The target is cysteine desulfurase from Lactobacillaceae.

Target sequence: MAFEQTVQVPGDDRIFTLSDQLKKYTLRDLGFMETNAGGFSLERPLDPAAGLAKSIKLRVLINKQLNGFKMGTVNPSGTGNVNIYTNANHDELVEQYGYQIDNLIERHVIAVQTK

Starting binder sequence: SDETAALRRELFGERGDKELRRQYDAEFEALKVEYQAQARALRQALREAGGEAGKAAIRRAQRDVFFQFQSAVEQLDMYFLRKILQ

Predicted starting complex, target first:
Amino acid sequence: MAFEQTVQVPGDDRIFTLSDQLKKYTLRDLGFMETNAGGFSLERPLDPAAGLAKSIKLRVLINKQLNGFKMGTVNPSGTGNVNIYTNANHDELVEQYGYQIDNLIERHVIAVQTK
Amino acid sequence: SDETAALRRELFGERGDKELRRQYDAEFEALKVEYQAQARALRQALREAGGEAGKAAIRRAQRDVFFQFQSAVEQLDMYFLRKILQ
Repeated sequence: MAFEQTVQVPGDDRIFTLSDQLKKYTLRDLGFMETNAGGFSLERPLDPAAGLAKSIKLRVLINKQLNGFKMGTVNPSGTGNVNIYTNANHDELVEQYGYQIDNLIERHVIAVQTK
Repeated sequence: SDETAALRRELFGERGDKELRRQYDAEFEALKVEYQAQARALRQALREAGGEAGKAAIRRAQRDVFFQFQSAVEQLDMYFLRKILQ
């Protein structure tokens, strides 16, 4: 349950960090909501064409200090993690996950750690 | 979040307004059909692209179309939430 400096999403071989250019106003612009602890939370459907009730989601949680985060792909109810890469029928799902990740990188929320 | 939960209960709950659900579903389907047509066209364009610069431009367009669709769905949700609260 601890916030981490690096995150790896199940099935994705990249290691993500928070961007060193991360700003609170960017999080607000992207639709992150402030949590009761003062951090920031985002849930984005990974298959919005499936509708609100059925979409697997990207969930991102960033702590108040902007130095730790959690990120993962979760089932529609939010009760469990999902590996979106293990099903051959998930090509579109992985593509749309890529759109979300690319946007977070472009907006300087996260970065891919260099090896 | 409370507003999204209210919309979900009104549209998808057992006691939800059936006519309002039908209206929402019709609008959502129209957005989905348009997105799927755009996505198909761009996937075809990507298969036909001849260079990396052209492919990069098409991949950017794919991302833009996806986020436009996501935004339109969010606006649709807010519209129906306001309708419920009236």

All structures and effects described here come from a prediction model, and real binding may differ.

## Round 1: A39R

Ala39, on the binder's second helix, has no consistent contact with the target. Replacing it with arginine is expected to enhance affinity, and the change is kept. Arg39 lies against target Glu92 and forms salt bridges with both Glu92 and Glu95, although binder Tyr35 loses its hydrogen bond to target Gln96. The long, positive side chain probably helps by reaching an acidic patch that alanine cannot.

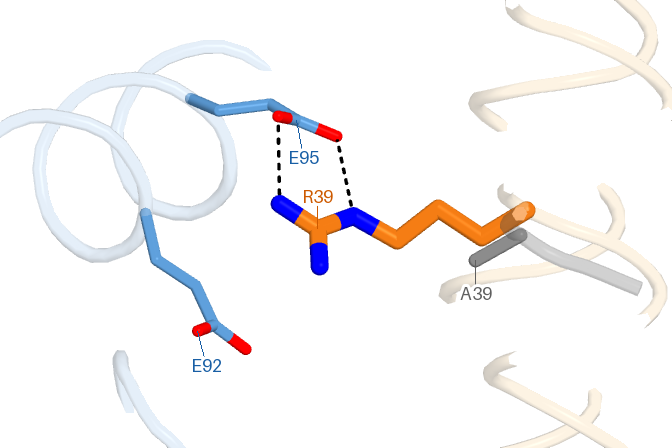
A39R beside target Glu92 and Glu95, with the old side chain in gray, the new one in orange and target residues in blue. The close-ups each come from a single predicted structure, whose polar contacts are dashed; the description keeps to bonds found in a majority of the models.

## Round 2: Y35E/Q70A

Binder Tyr35 now only grazes target Gln96, while Gln70, on the binder's third helix, rests on target Pro45 and hydrogen-bonds to Gln100. Changing both is expected to reduce affinity sharply, so neither change is kept. No reliable bound arrangement emerges. Alanine cannot make glutamine's hydrogen bond, and glutamate adds negative charge near an acidic target helix, so either could be responsible.

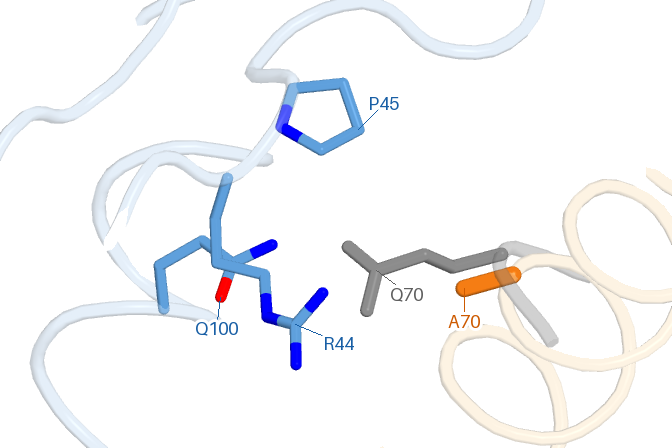
Q70A, overlaid on the earlier design's pose, with target Arg44, Pro45 and Gln100.

## Round 3: F66S/D77L

On the binder's third helix, Phe66 contacts target Pro48, Gln96, Tyr99 and Gln100, and Asp77 lies against target Leu52. The double change is expected to enhance affinity, making this the best design so far.

Ser66 hydrogen-bonds to target Gln96 and still touches Tyr99, whereas Leu77 only brushes target Leu52. Elsewhere in the binder, Tyr35 regains its hydrogen bond, Arg43 pairs with target Glu92, and Gln70 reaches target Pro48. A smaller residue at 66 may let its neighbors settle closer, but this round alone cannot separate the two changes.

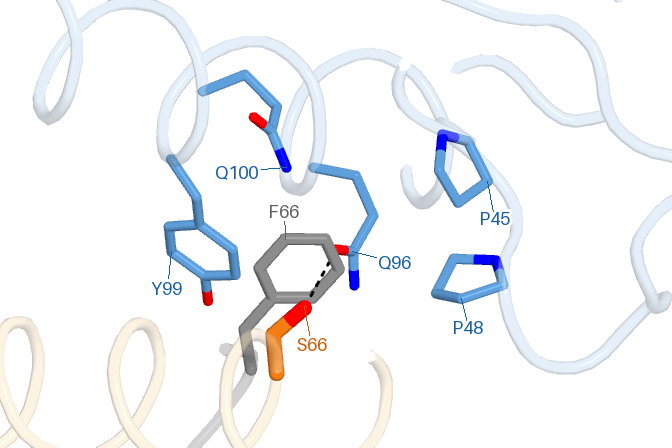
F66S among target Pro45, Pro48, Gln96, Tyr99 and Gln100.

## Round 4: F28L/F67L

Phe28, on the binder's second helix, sits against target Ala49, and Phe67, on the third, spans target Tyr99, Gln100 and Asn103. With leucine at both positions, affinity is expected to fall steeply, and the variant is dropped. Leu28 hardly reaches target Ala49, and Leu67 keeps only target Asn103. Leucine is hydrophobic too, but it seems too small to cover the same surface as the rings.

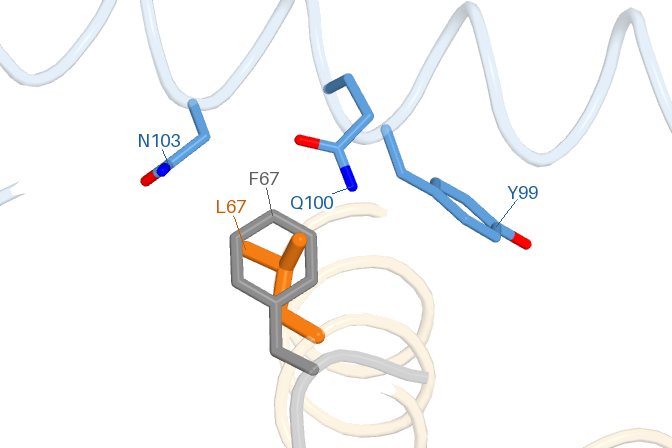
F67L with target Tyr99, Gln100 and Asn103.

## Round 5: R39H/Q70M

Binder Arg39 bridges target Glu92 and Glu95, and binder Gln70 lies across target Pro45 and Pro48. These replacements are expected to reduce affinity greatly and are set aside. Met70 preserves both proline contacts, but His39 offers only a hydrogen bond to target Glu95. Losing the salt bridges to a shorter, mostly neutral residue is a likely cause, though removing glutamine's polar tip may also matter.

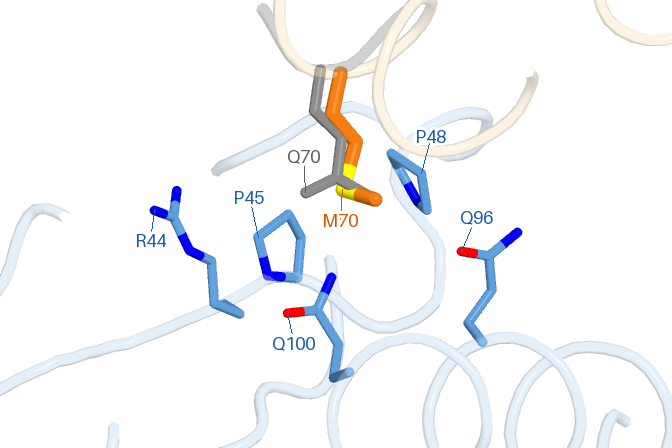
Q70M near target Arg44, Pro45, Pro48, Gln96 and Gln100.

## Round 6: R39H/R63N

Histidine again replaces binder Arg39, now alongside a change to binder Arg63, which leans on target Tyr99 and forms a salt bridge with Glu106. A large reduction in affinity is expected, so both arginines stay. The binder cannot be placed with confidence, plausibly because it has lost a charged anchor at each end of the target's acidic stretch.

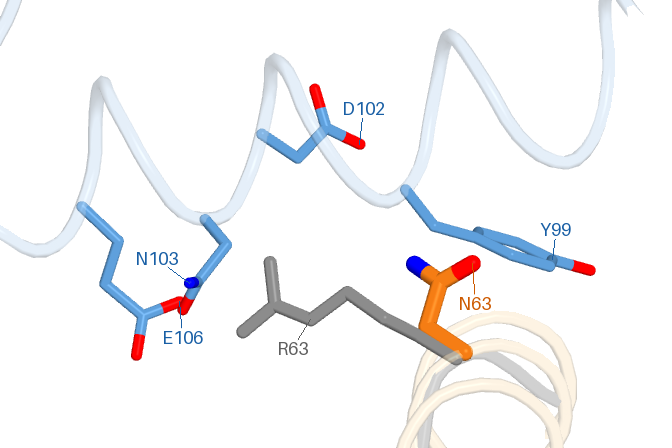
R63N, superimposed on the earlier design's pose, with target Tyr99, Asp102, Asn103 and Glu106.

## Round 7: S66F

Binder Ser66, which hydrogen-bonds to target Gln96 and touches Tyr99, returns to phenylalanine. This reversal is expected to reduce affinity strongly, and serine is retained.

The ring recovers its former contacts, but binder Arg43 loses target Glu92 and binder Gln70 loses target Pro48. Because only one residue differs, this comparison shows that the predictions prefer serine here. The ring touches more of the target, yet it gives up a hydrogen bond and may crowd its neighbors out of position.

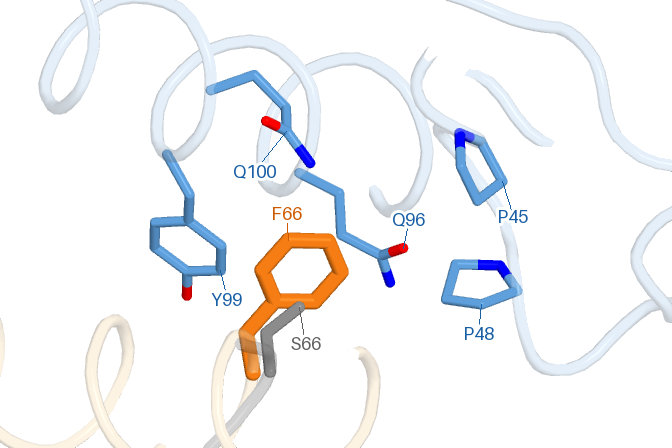
S66F among target Pro45, Pro48, Gln96, Tyr99 and Gln100.

## Round 8: R63K

Lysine takes the place of binder Arg63, the partner of target Tyr99 and Glu106. The swap is expected to reduce affinity and is not adopted. Lys63 keeps both interactions, so the contacts do not explain the difference. Arginine's broad, flat tip may simply fit this site better.

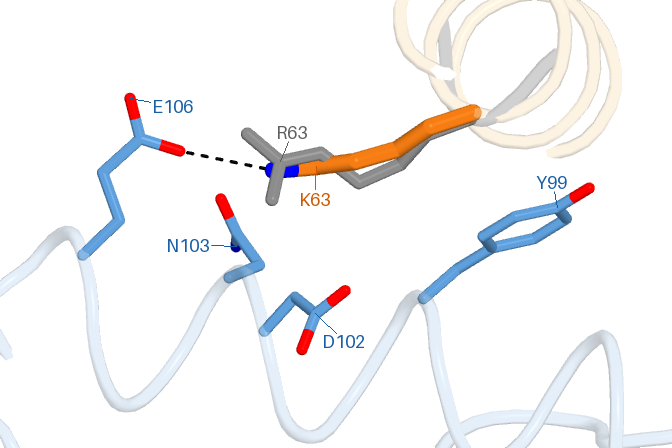
R63K beside target Tyr99, Asp102, Asn103 and Glu106.

## Round 9: R43K/E74G

Arg43, on the binder's second helix, pairs with target Glu92 and Glu95, while Glu74, on the third, pairs with target Arg44. Together the changes are expected to reduce affinity substantially, and both are discarded. Lys43 holds only target Glu95, and Gly74 makes no lasting contact. The missing salt bridges probably contribute, and glycine may also loosen the helix.

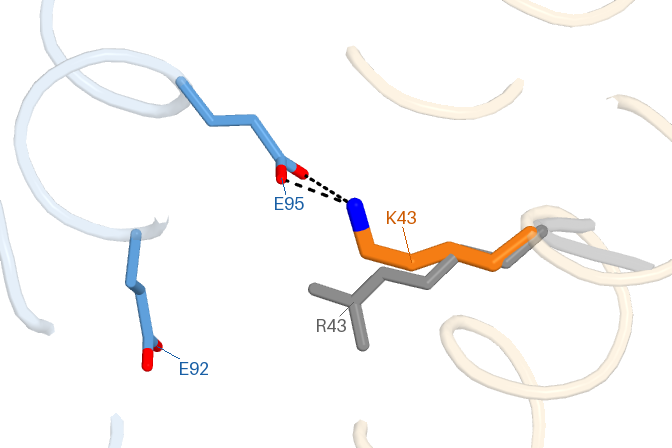
R43K with target Glu92 and Glu95.

## Round 10: R39N/R59I

Binder Arg39 engages target Glu92 and Glu95, whereas Arg59, on the binder's third helix, has no regular partner. Much lower affinity is expected for this variant, leaving the best design so far unchanged. The prediction gives no dependable complex. Short, neutral asparagine cannot replace the salt bridges at 39, which is the simplest explanation, although a cost from R59I remains possible.

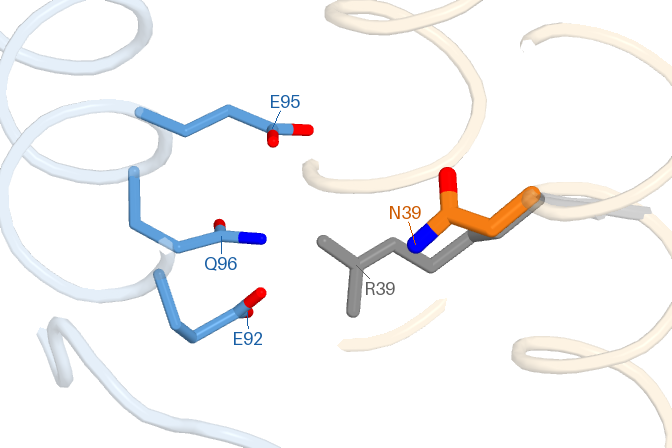
R39N, overlaid on the earlier design's pose, with target Glu92, Glu95 and Gln96.

## Round 11: F12Y/F69D

Phe12, on the binder's first helix, makes no persistent target contact, while Phe69, on the third, covers target Pro48 and Ala49. The pair of changes is expected to reduce affinity severely and is rejected. How this variant would dock is uncertain. A likely problem is aspartate, whose charge is costly to bury against nonpolar proline and alanine, but F12Y is not tested separately.

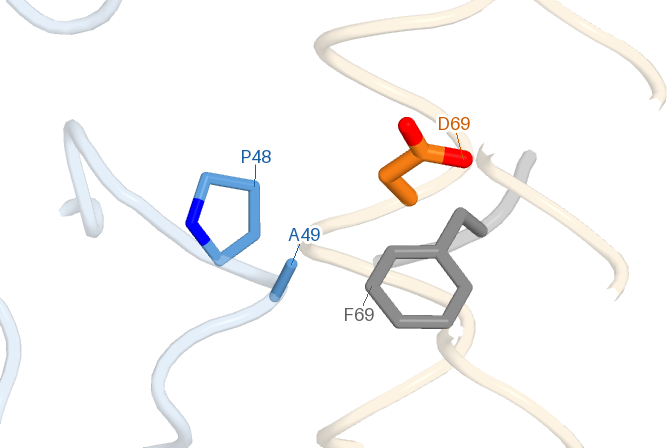
F69D, placed on the earlier design's pose, with target Pro48 and Ala49.

## Round 12: R8L/L77D

Arg8, on the binder's first helix, has no stable target contact at this stage, and binder Leu77 just skims target Leu52. Introducing leucine at 8 and restoring aspartate at 77 is expected to enhance affinity, and both changes carry forward.

Leu8 settles against target Leu52, while Asp77 has no steady partner. Binder Arg9 also meets that leucine, and binder Asp2 gains a salt bridge to target Lys57, though it approaches the like-charged target Glu43. Binder Arg43 loses its bridge to target Glu92. A hydrophobic contact may draw the first helix toward the target loop, but neither change can be credited alone.

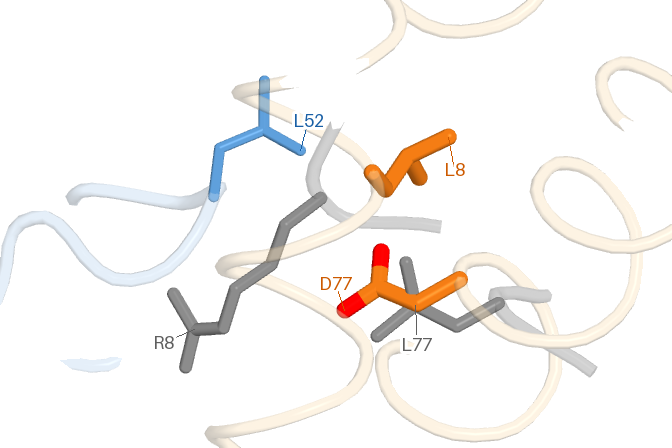
R8L and L77D with target Leu52.

## Round 13: A6K/F69H

Ala6, on the binder's first helix, lightly touches target Ala53, and binder Phe69 rests on target Pro48 and Ala49. Here affinity is expected to drop markedly, so the variant goes no further. The binder adopts a different pose, in which neither new residue holds a target contact. The more polar histidine may be a poor substitute on this nonpolar patch, although the lysine could also drive the shift.

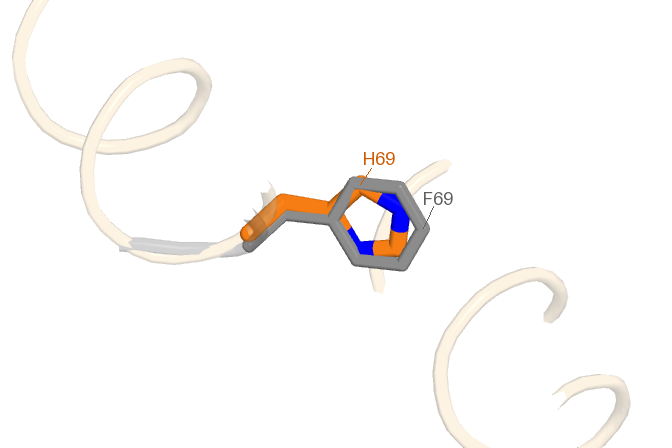
F69H, with the old binder laid onto the new pose and no target residue near enough to draw.

## Round 14: R60K/F69W

Arg60, on the binder's third helix, forms a salt bridge with target Glu106, and binder Phe69 again starts on target Pro48 and Ala49. The changes are expected to reduce affinity considerably, and neither is retained.

Lys60 scarcely reaches the glutamate, and Trp69 contacts only the proline. Binder Gln70 loses a hydrogen bond to target Arg44 and its contact with Pro48, while binder Arg9 comes near the similarly charged target Lys54. The lost salt bridge, an oversized ring, or both may account for the result.

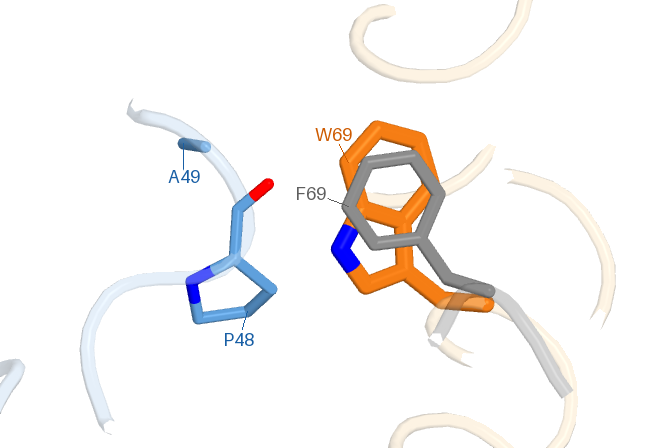
F69W beside target Pro48 and Ala49.

## Round 15: F28L/R63K

Binder Phe28 lies against target Ala49 and Gly51, and binder Arg63 engages target Tyr99 and Glu106. This combination is expected to reduce affinity sharply and is abandoned. There is no trustworthy pose to inspect. R63K alone carries a smaller predicted penalty in round 8, which suggests that losing the ring at 28 adds to the cost, although the surrounding sequence differs.

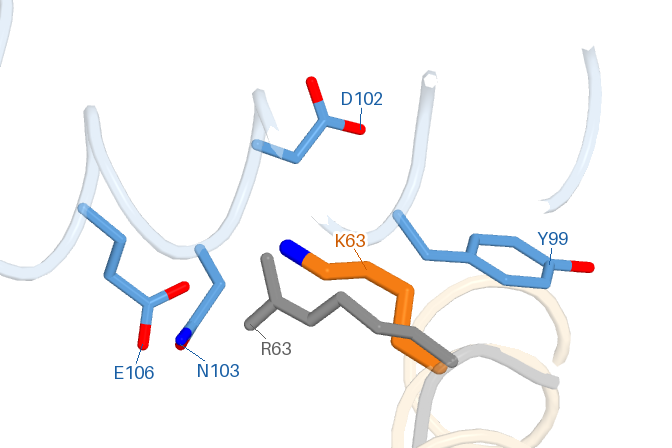
R63K, superimposed on the earlier design's pose, with target Tyr99, Asp102, Asn103 and Glu106.

## Round 16: L8F/R39Y

Binder Leu8 contacts target Leu52, and binder Arg39 bridges target Glu92 and Glu95. Aromatic residues at both positions are expected to reduce affinity greatly, so neither is kept.

Phe8 finds no consistent partner. Tyr39 hydrogen-bonds to target Glu95 and Tyr99 and lies against the latter, but it cannot form salt bridges. Binder Arg9 and Tyr24 lose target Leu52, and binder Gln62 loses target Tyr99. Both the missing charge and the looser fit around the loop plausibly contribute.

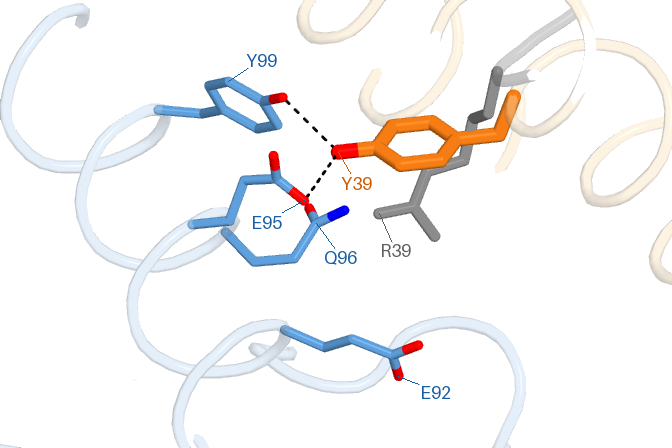
R39Y among target Glu92, Glu95, Gln96 and Tyr99.

## The final design

The best design overall comes from round 12. It differs from the start by R8L/A39R/F66S, which together are expected to enhance affinity greatly.

Final binder sequence: SDETAALLRELFGERGDKELRRQYDAEFEALKVEYQAQRRALRQALREAGGEAGKAAIRRAQRDVSFQFQSAVEQLDMYFLRKILQ

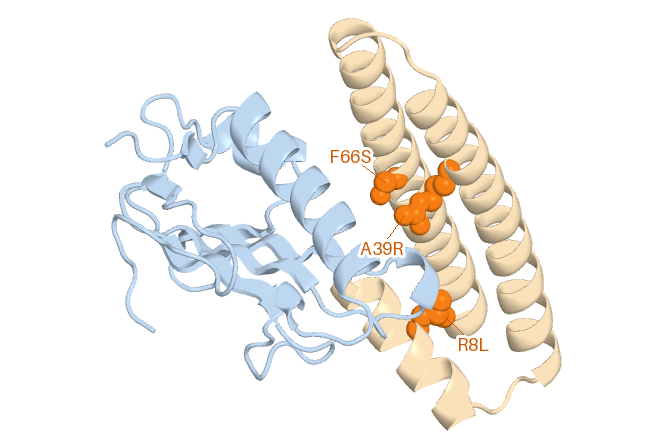
The whole final complex, with the target in pale blue, the binder in pale orange and side chains that differ from the start as orange spheres.

## What this target wants from a binder

Along the target's acidic helix, the predictions favor arginines: binder positions 39 and 43 face target Glu92 and Glu95, and positions 60 and 63 face target Glu106. Single changes support this at 39 and 63, while the evidence at 43 and 60 comes from paired changes. At binder position 66, a small serine that hydrogen-bonds to target Gln96 is preferred to phenylalanine.

The favored designs keep phenylalanine at binder positions 28 and 69, over the target's Pro48 and Ala49 patch, and at 67, against target Tyr99, Gln100 and Asn103. The best also places binder Leu8 against target Leu52 and retains polar contacts through binder Tyr35, Gln70 and Glu74. All these positions are tested only in pairs, so their individual importance is less certain.

The predictions argue against neutral residues or even lysine in place of the interface arginines, a bulky ring at 66, and smaller, larger or more polar substitutes for the phenylalanines at 28, 67 and 69.